# Designing a minibinder against a DUF1508 protein

A protein surface that mixes exposed aromatic rings with polar and charged groups poses a double problem: a binder has to cover the rings while replacing the hydrogen bonds it takes from water. The target here was a DUF1508 domain-containing protein from Bacteroidota, possibly a single domain of it.

Target sequence: MKKPTYTIIEHEDGFNLRLLNENDELILGSTNYTTFKECEKFLATLKVHMCFQTNFCRTKNAKGKFGFEIRTCWDDLIAISNQYETRNEREEAMLEAFDSNKKAVFIYGKHPIQKPISLMHCA

The starting binder, a helical protein of 82 residues, had no reliably predicted pose.

Starting sequence: NKLRRVMRLLNRILKLSKELPEAYAAPIRAQIKKALRILYRSNDREEALEDVARELREILRFVRKMLGISSSSEDEEEEEED

Predicted complex (target, then binder):
């Protein structure tokens, strides 16, 4: 009954979109926007990009953790996933993001539930 | 021929995407450019054209879904001019 959620989070440097799964766990976050209105407008653009798997770019960070990014045809970064310990976890997260994007509803100001330490944003 | 099919698909997508708000149309145009990049990366022109057509069909299907148009394959089946 619970659906995945797109939400906008305000922080010191502006606003960004976040995609949460059905358990309110963070899947990915967009780049930052100066105003709420710009961030809100960007939702449609992000959702369209995420409908095409060719826009999902696999990554590995300096600590050896696995993630993915959403990028435009100009290689502009528009969203970044959580970091995962294994390739399999990353692949499952990519499928989860793709499927959640199709179902997600928008809810303003919904904060993600803290995940196990391996899924936390530890940057 | 395969190039003609690609051009027909491109024209169809661009025509239909004019009916979409810019927030949706801009990423569709970006997706088209990404599909066309296959031609510049491939050493096999015939295979590349087939891959591009496949990607453009996916984009066209998506645009039609957004516009609420029934999924008609007539444009693809109207290749009688070959």
């Amino acid at each position: 009954m619970k659906k995945p959620t797109y939400t906008i989070i305000e922080h010191e440097d502006g606003f960004n979109l976040r995609l949460l799964n059905e358990n309110d766990e963070l899947i990915l976050g967009s780049t930052n926007y100066t105003t709420f209105k710009e961030c809100e407008k960007f939702l449609a653009t992000l959702k369209v990009h995420m409908c095409f798997q060719t826009n999902f770019c696999r990554t590995k960070n300096a600590k050896g953790k696995f993630g993915f990014e959403i990028r435009t045809c100009w290689d502009d970064l528009i969203a970044i996933s959580n970091q995962y310990e294994t390739r399999n976890e990353r692949e499952e997260a990519m499928l989860e993001a793709f499927d959640s994007n199709k179902k997600a509803v928008f809810i303003y100001g919904k904060h993600p539930i803290q995940k196990p330490i391996s899924l936390m944003h530890c940057a | 021929n395969k190039l003609r099919r690609v051009m027909r698909l491109l024209n169809r997508i661009l025509k239909l995407s004019k009916e979409l708000p810019e927030a949706y149309a801009a990423p569709i145009r970006a997706q088209i450019k990404k599909a066309l990049r296959i031609l510049y990366r491939s050493n096999d022109r015939e295979e590349a054209l087939e891959d591009v057509a496949r990607e453009l069909r996916e984009i066209l299907r998506f645009v039609r879904k957004m516009l609420g148009i029934s999924s008609s394959s007539e444009d693809e089946e109207e290749e009688e001019e070959d």

Every structure, and every gain, loss or tie, was a computational estimate rather than a measurement. All mutations were in the binder.

## Round 1

Arginine in place of Ala26, phenylalanine in place of Pro27, aspartate in place of Glu55 and leucine in place of Ile59 strengthened predicted binding, making this the current lead. A defined pose appeared. On helix 2, Phe27 packed against target Val48, His49, Phe52, Cys73 and Trp74, while Arg26 grazed Trp74. On helix 3, Leu59 met target Phe52, and Asp55 hydrogen-bonded to the target backbone at Gln53 and Thr54 and to Thr54's side chain. Nonpolar cover beside a polar anchor plausibly explained the gain, though no mutation was isolated.

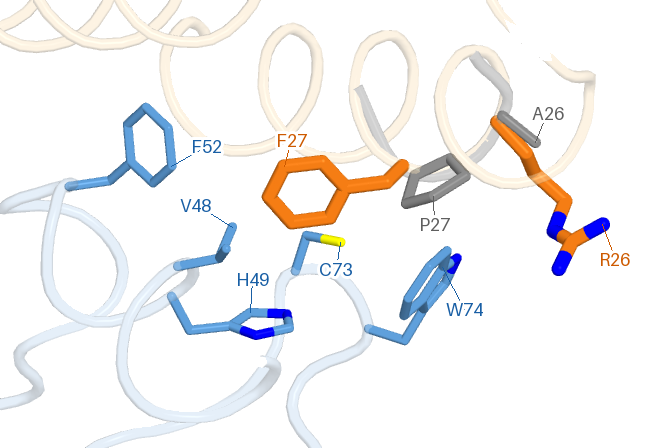
Phe27 and Arg26 near target Phe52, Cys73 and Trp74, with the old binder overlaid on the new pose (old side chains gray, new orange, target blue). Here and below, any dashes link polar atoms that lie close in one sampled model; the text follows the consensus of the predictions, so the two can differ.

## Round 2

The sequence with histidine in place of Ala35, asparagine in place of Ile38, leucine in place of Arg54 and glutamate in place of Arg61 was predicted to bind more loosely, without a dependable pose. Ile38 had packed on target Thr54, and Arg54 had hydrogen-bonded to target Gln53. Losing these may have outweighed any relief of repulsion between Arg61 and target Lys102.

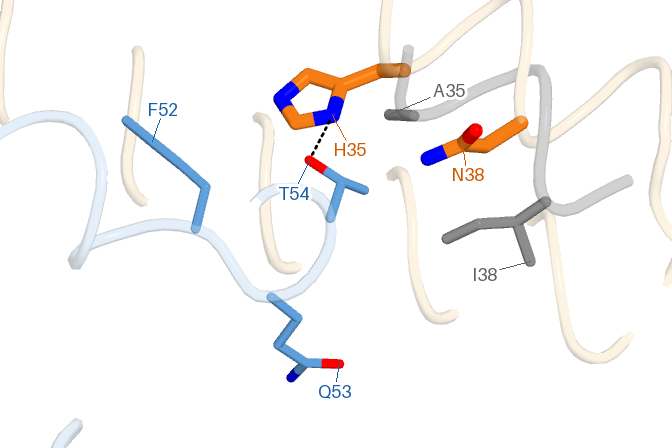
His35 and Asn38 with target Phe52, Gln53 and Thr54.

## Round 3

The variant with proline in place of Ala30, valine in place of Ile38, lysine in place of Arg45 and isoleucine in place of Glu58 was computed to bind far less tightly than the current lead. No clear pose remained. Ala30 had nestled against target Cys73 and Trp74, and a proline there may have distorted helix 2.

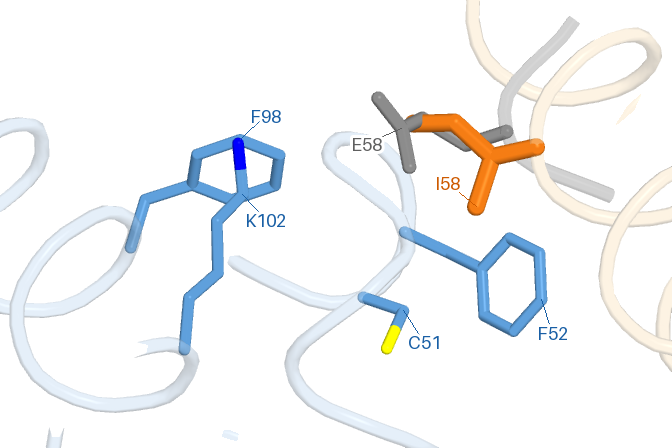
Isoleucine in place of Glu58, with target Cys51 and Phe52.

## Round 4

Serine in place of Arg26, leucine in place of Lys34, proline in place of Glu58 and alanine in place of Phe62 greatly weakened modelled binding and left the pose uncertain. Lys34 had formed a salt bridge with target Asp75 and hydrogen bonds to Asn55 and the Thr72 backbone, which leucine's side chain cannot make. Proline also threatened helix 3, and alanine removed the ring that had touched target Val48.

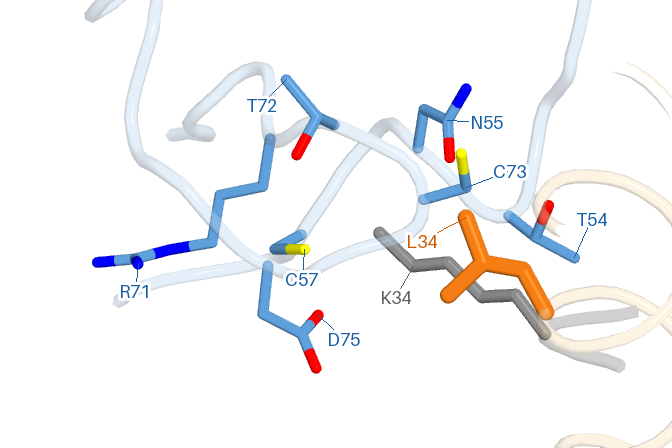
Leucine in place of Lys34, overlaid on the earlier pose, with target Asn55, Thr72 and Asp75.

## Round 5

With arginine in place of Phe27, threonine in place of Ala30, arginine in place of Lys34 and tryptophan in place of Glu58, the sequence was expected to bind much more loosely. The pose became unreliable. Putting a charge where Phe27 had covered a largely nonpolar patch was a likely cost, and Arg34 kept lysine's charge but not its shape.

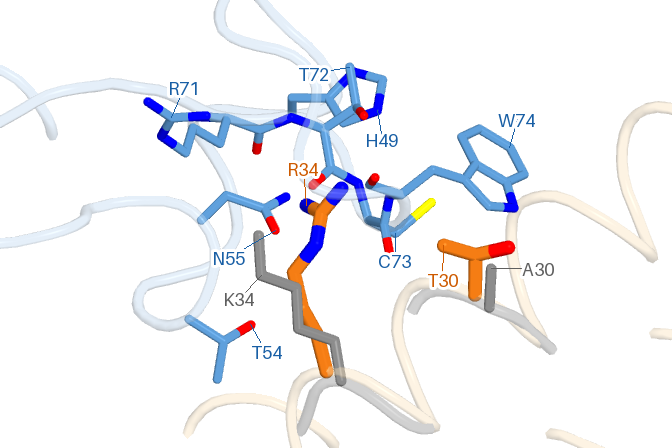
Arg34 and Thr30, overlaid on the earlier pose, with target Thr72, Cys73 and Trp74.

## Round 6

The variant carrying glycine in place of Lys34, lysine in place of Arg54, aspartate in place of Glu58 and asparagine in place of Phe62 fell far below the current lead in predicted affinity, with no settled pose. Glycine removed Lys34's polar contacts and probably loosened the helix, while Asn62 offered a polar amide to the target's nonpolar Val48.

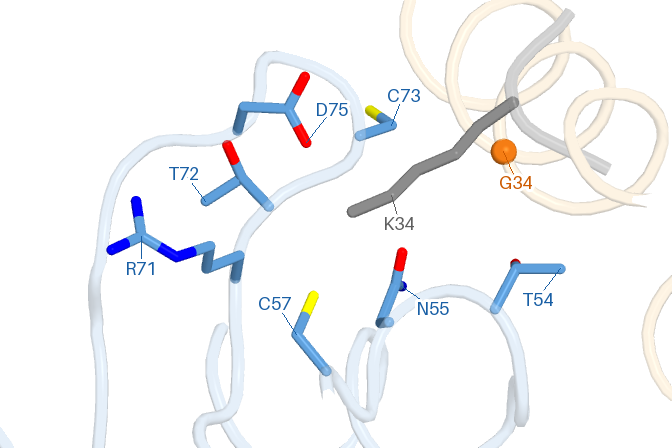
Glycine in place of Lys34, overlaid on the earlier pose, with target Asn55, Thr72 and Asp75.

## Round 7

Serine in place of Ala30, glutamine in place of Lys34, threonine in place of Asp55 and tryptophan in place of Phe62 sharply weakened predicted binding. The model could no longer place the binder. Glutamine lacked the charge to pair with target Asp75, and threonine lacked the carboxylate that had engaged the target backbone, so both helices may have lost their anchors.

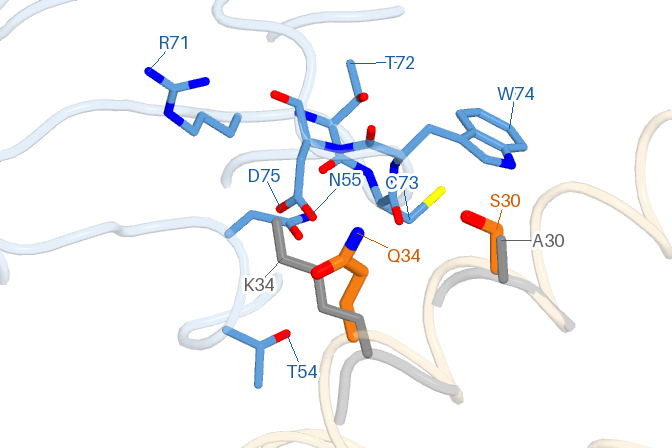
Gln34 and Ser30, overlaid on the earlier pose, with target Cys73, Trp74 and Asp75.

## Round 8

The sequence containing asparagine in place of Arg26, histidine in place of Arg37, alanine in place of Val52 and leucine in place of Glu58 bound far more loosely in the calculation, without a trustworthy pose. Arg37 had also formed a salt bridge with target Asp75, which a shorter, mostly neutral histidine would struggle to keep. Binder Val52 had made no lasting target contact but might have supported the fold.

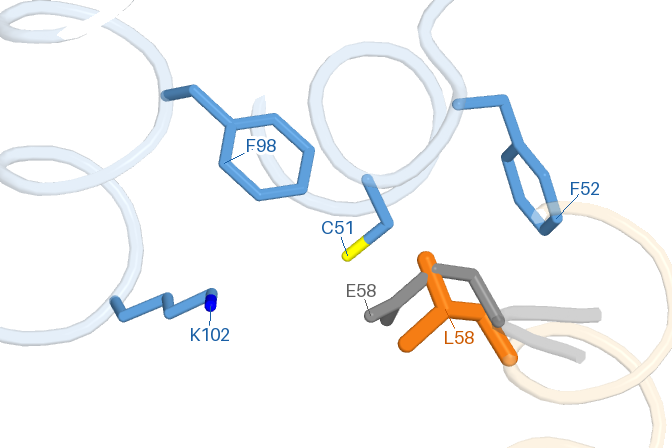
Leucine in place of Glu58, with target Cys51 and Phe52.

## Round 9

The variant with isoleucine in place of Arg26 and leucine in place of Ile38 was predicted to bind about as tightly as the current lead, and was not kept. Residue 26 still only brushed target Trp74, and leucine, similar in size and character to isoleucine, preserved the packing on target Thr54.

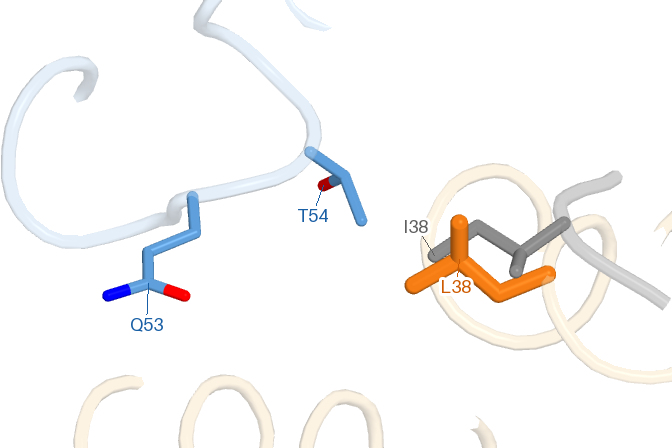
Leucine in place of Ile38, with target Gln53 and Thr54.

## Round 10

Valine in place of Met66 and proline in place of Ser73 strengthened computed binding, and this became the current lead. Neither position, on helices 3 and 4 respectively, touched the target consistently before or after, so contacts did not explain the gain.

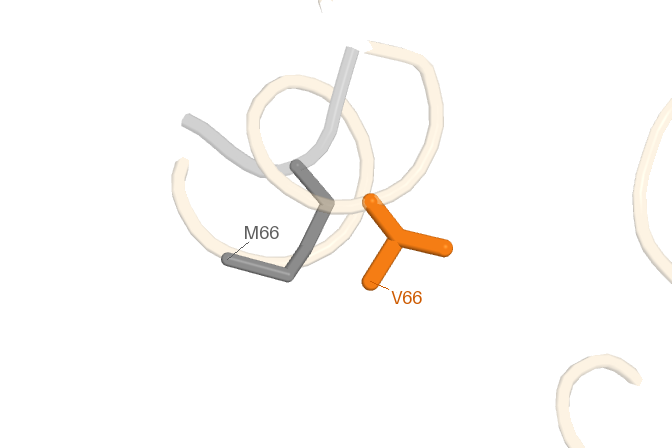
Valine in place of Met66, with no target residue near enough to draw.

## Round 11

The sequence with asparagine in place of Lys34 and glycine in place of Asp55 was modelled as binding much more loosely, and its pose was unresolved. This pair removed the lysine's bridge to target Asp75 and the aspartate's hydrogen bonds to target Gln53 and Thr54, suggesting that at least one anchor was important.

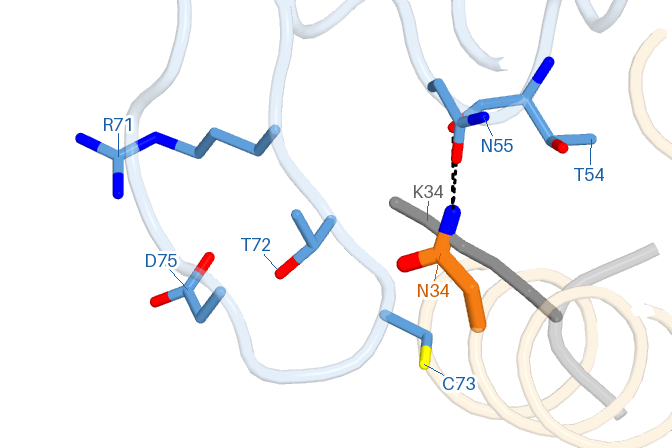
Asparagine in place of Lys34, with target Asn55, Thr72 and Asp75.

## Round 12

The variant with valine in place of Arg26 and glutamine in place of Glu58 was expected to bind less tightly than the current lead. Val26 still skimmed target Trp74 and Gln58 still lay against target Phe52, leaving no evident cause in the contacts.

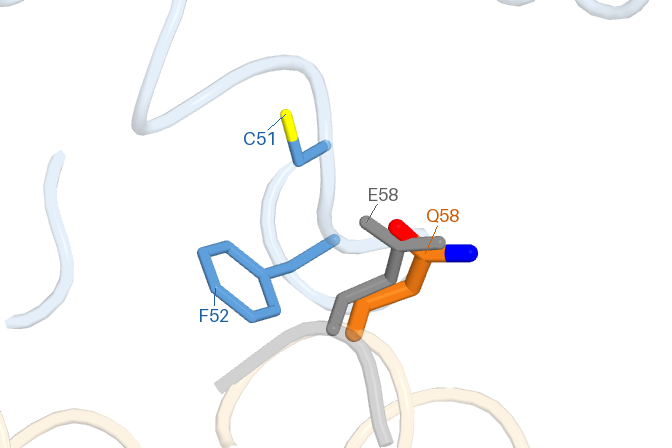
Glutamine in place of Glu58, with target Cys51 and Phe52.

## Round 13

Arginine in place of Ala30 and asparagine in place of Asp55 greatly weakened predicted binding, leaving no convincing pose. Arginine may have been too bulky for alanine's spot against target Cys73 and Trp74. Asparagine matched aspartate's size, but without the charge it would probably accept backbone hydrogen bonds less well.

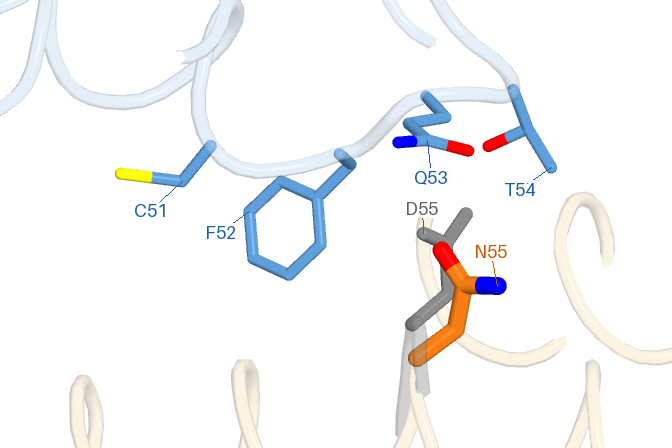
Asparagine in place of Asp55, with target Phe52, Gln53 and Thr54.

## Round 14

The sequence with serine in place of Asn1, lysine in place of Tyr24, alanine in place of Asp51 and tryptophan in place of Phe62 was predicted to bind more tightly and became the current lead. Ala51 lost aspartate's packing on target Gln53 but kept the hydrogen bond from its own backbone. Trp62 brought a larger ring to target Val48, a possible benefit that suggested round 7's trouble lay elsewhere. Residues 1 and 24 made no persistent target contact.

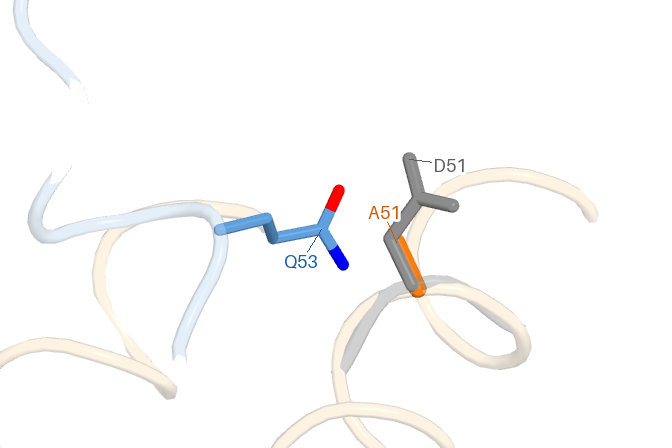
Alanine in place of Asp51, with target Gln53.

## Round 15

The variant with arginine in place of Lys2 and proline in place of Glu81 roughly matched the current lead in computed affinity and was set aside. Both positions lay near the chain ends, without stable target contacts.

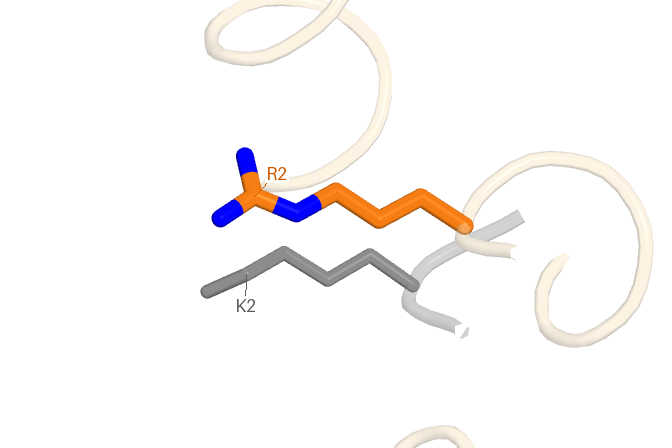
Arginine in place of Lys2, with no target residue near enough to draw.

## Round 16

Valine in place of Ile38 and leucine in place of Glu58 strengthened predicted binding, and both were kept. Val38 packed on target Thr54, which isoleucine had by then only grazed. Leu58 gave up a salt bridge to target Lys102 but covered Cys51 as well as Phe52, and Trp62 now reached Phe52 too. Lys34 lost its contacts with target Thr54 and Asn55. Better nonpolar packing apparently outweighed these losses. Both mutations had appeared in poorer variants, in rounds 3 and 8, where their companions were the likelier cause.

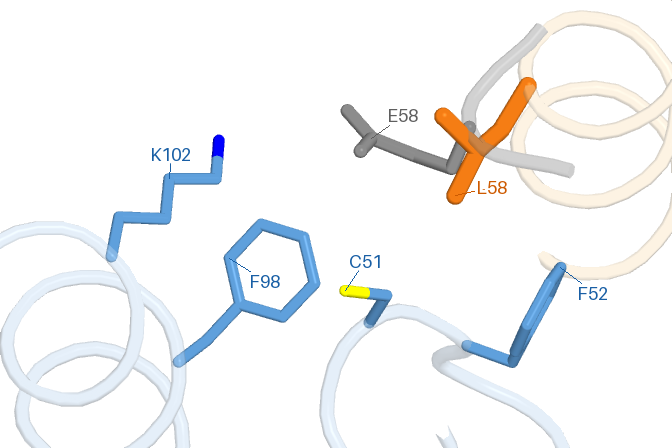
Leucine in place of Glu58, with target Cys51, Phe52 and Lys102.

## What the predictions favor

The round 16 design was the best overall, with a confidently modelled interface and far stronger predicted binding than the start. It combined the mutations from rounds 1, 10, 14 and 16.

Final sequence: SKLRRVMRLLNRILKLSKELPEAKARFIRAQIKKALRVLYRSNDREEALEAVARDLRLLLRWVRKVLGISSSPEDEEEEEED

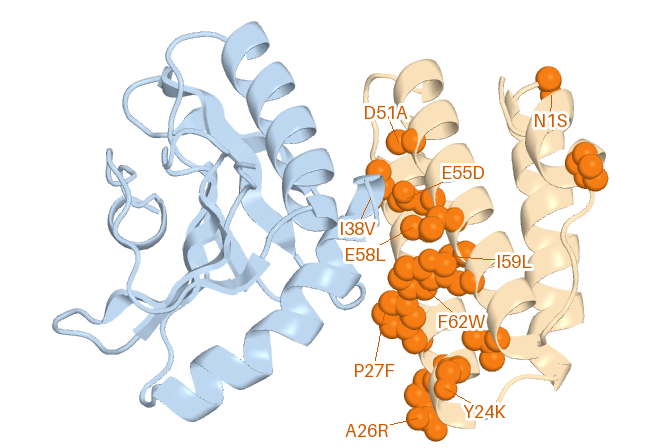
The final complex, with the target pale blue, the binder pale orange and side chains changed from the start as orange spheres.

The predictions favored nonpolar cover around target Phe52: aromatic rings at binder positions 27 and 62, which also reached Val48, and leucines at 58 and 59. A small alanine at 30 suited target Cys73 and Trp74, and an aliphatic residue at 38 suited Thr54.

Polar anchors flanked that patch. Binder Asp55 engaged the target backbone at Gln53 and Thr54, and the unmutated Gln31 hydrogen-bonded to target Thr54 and Asn55. Binder Lys34 and Arg37 paired with target Asp75, and binder Glu47 with target Arg58.

The predictions argued against prolines or glycines within the contacting helices, a charge at 27, and replacing Ala30, Lys34, Arg37 or Asp55, even conservatively. Because mutations always came in groups, each of these preferences remained an inference.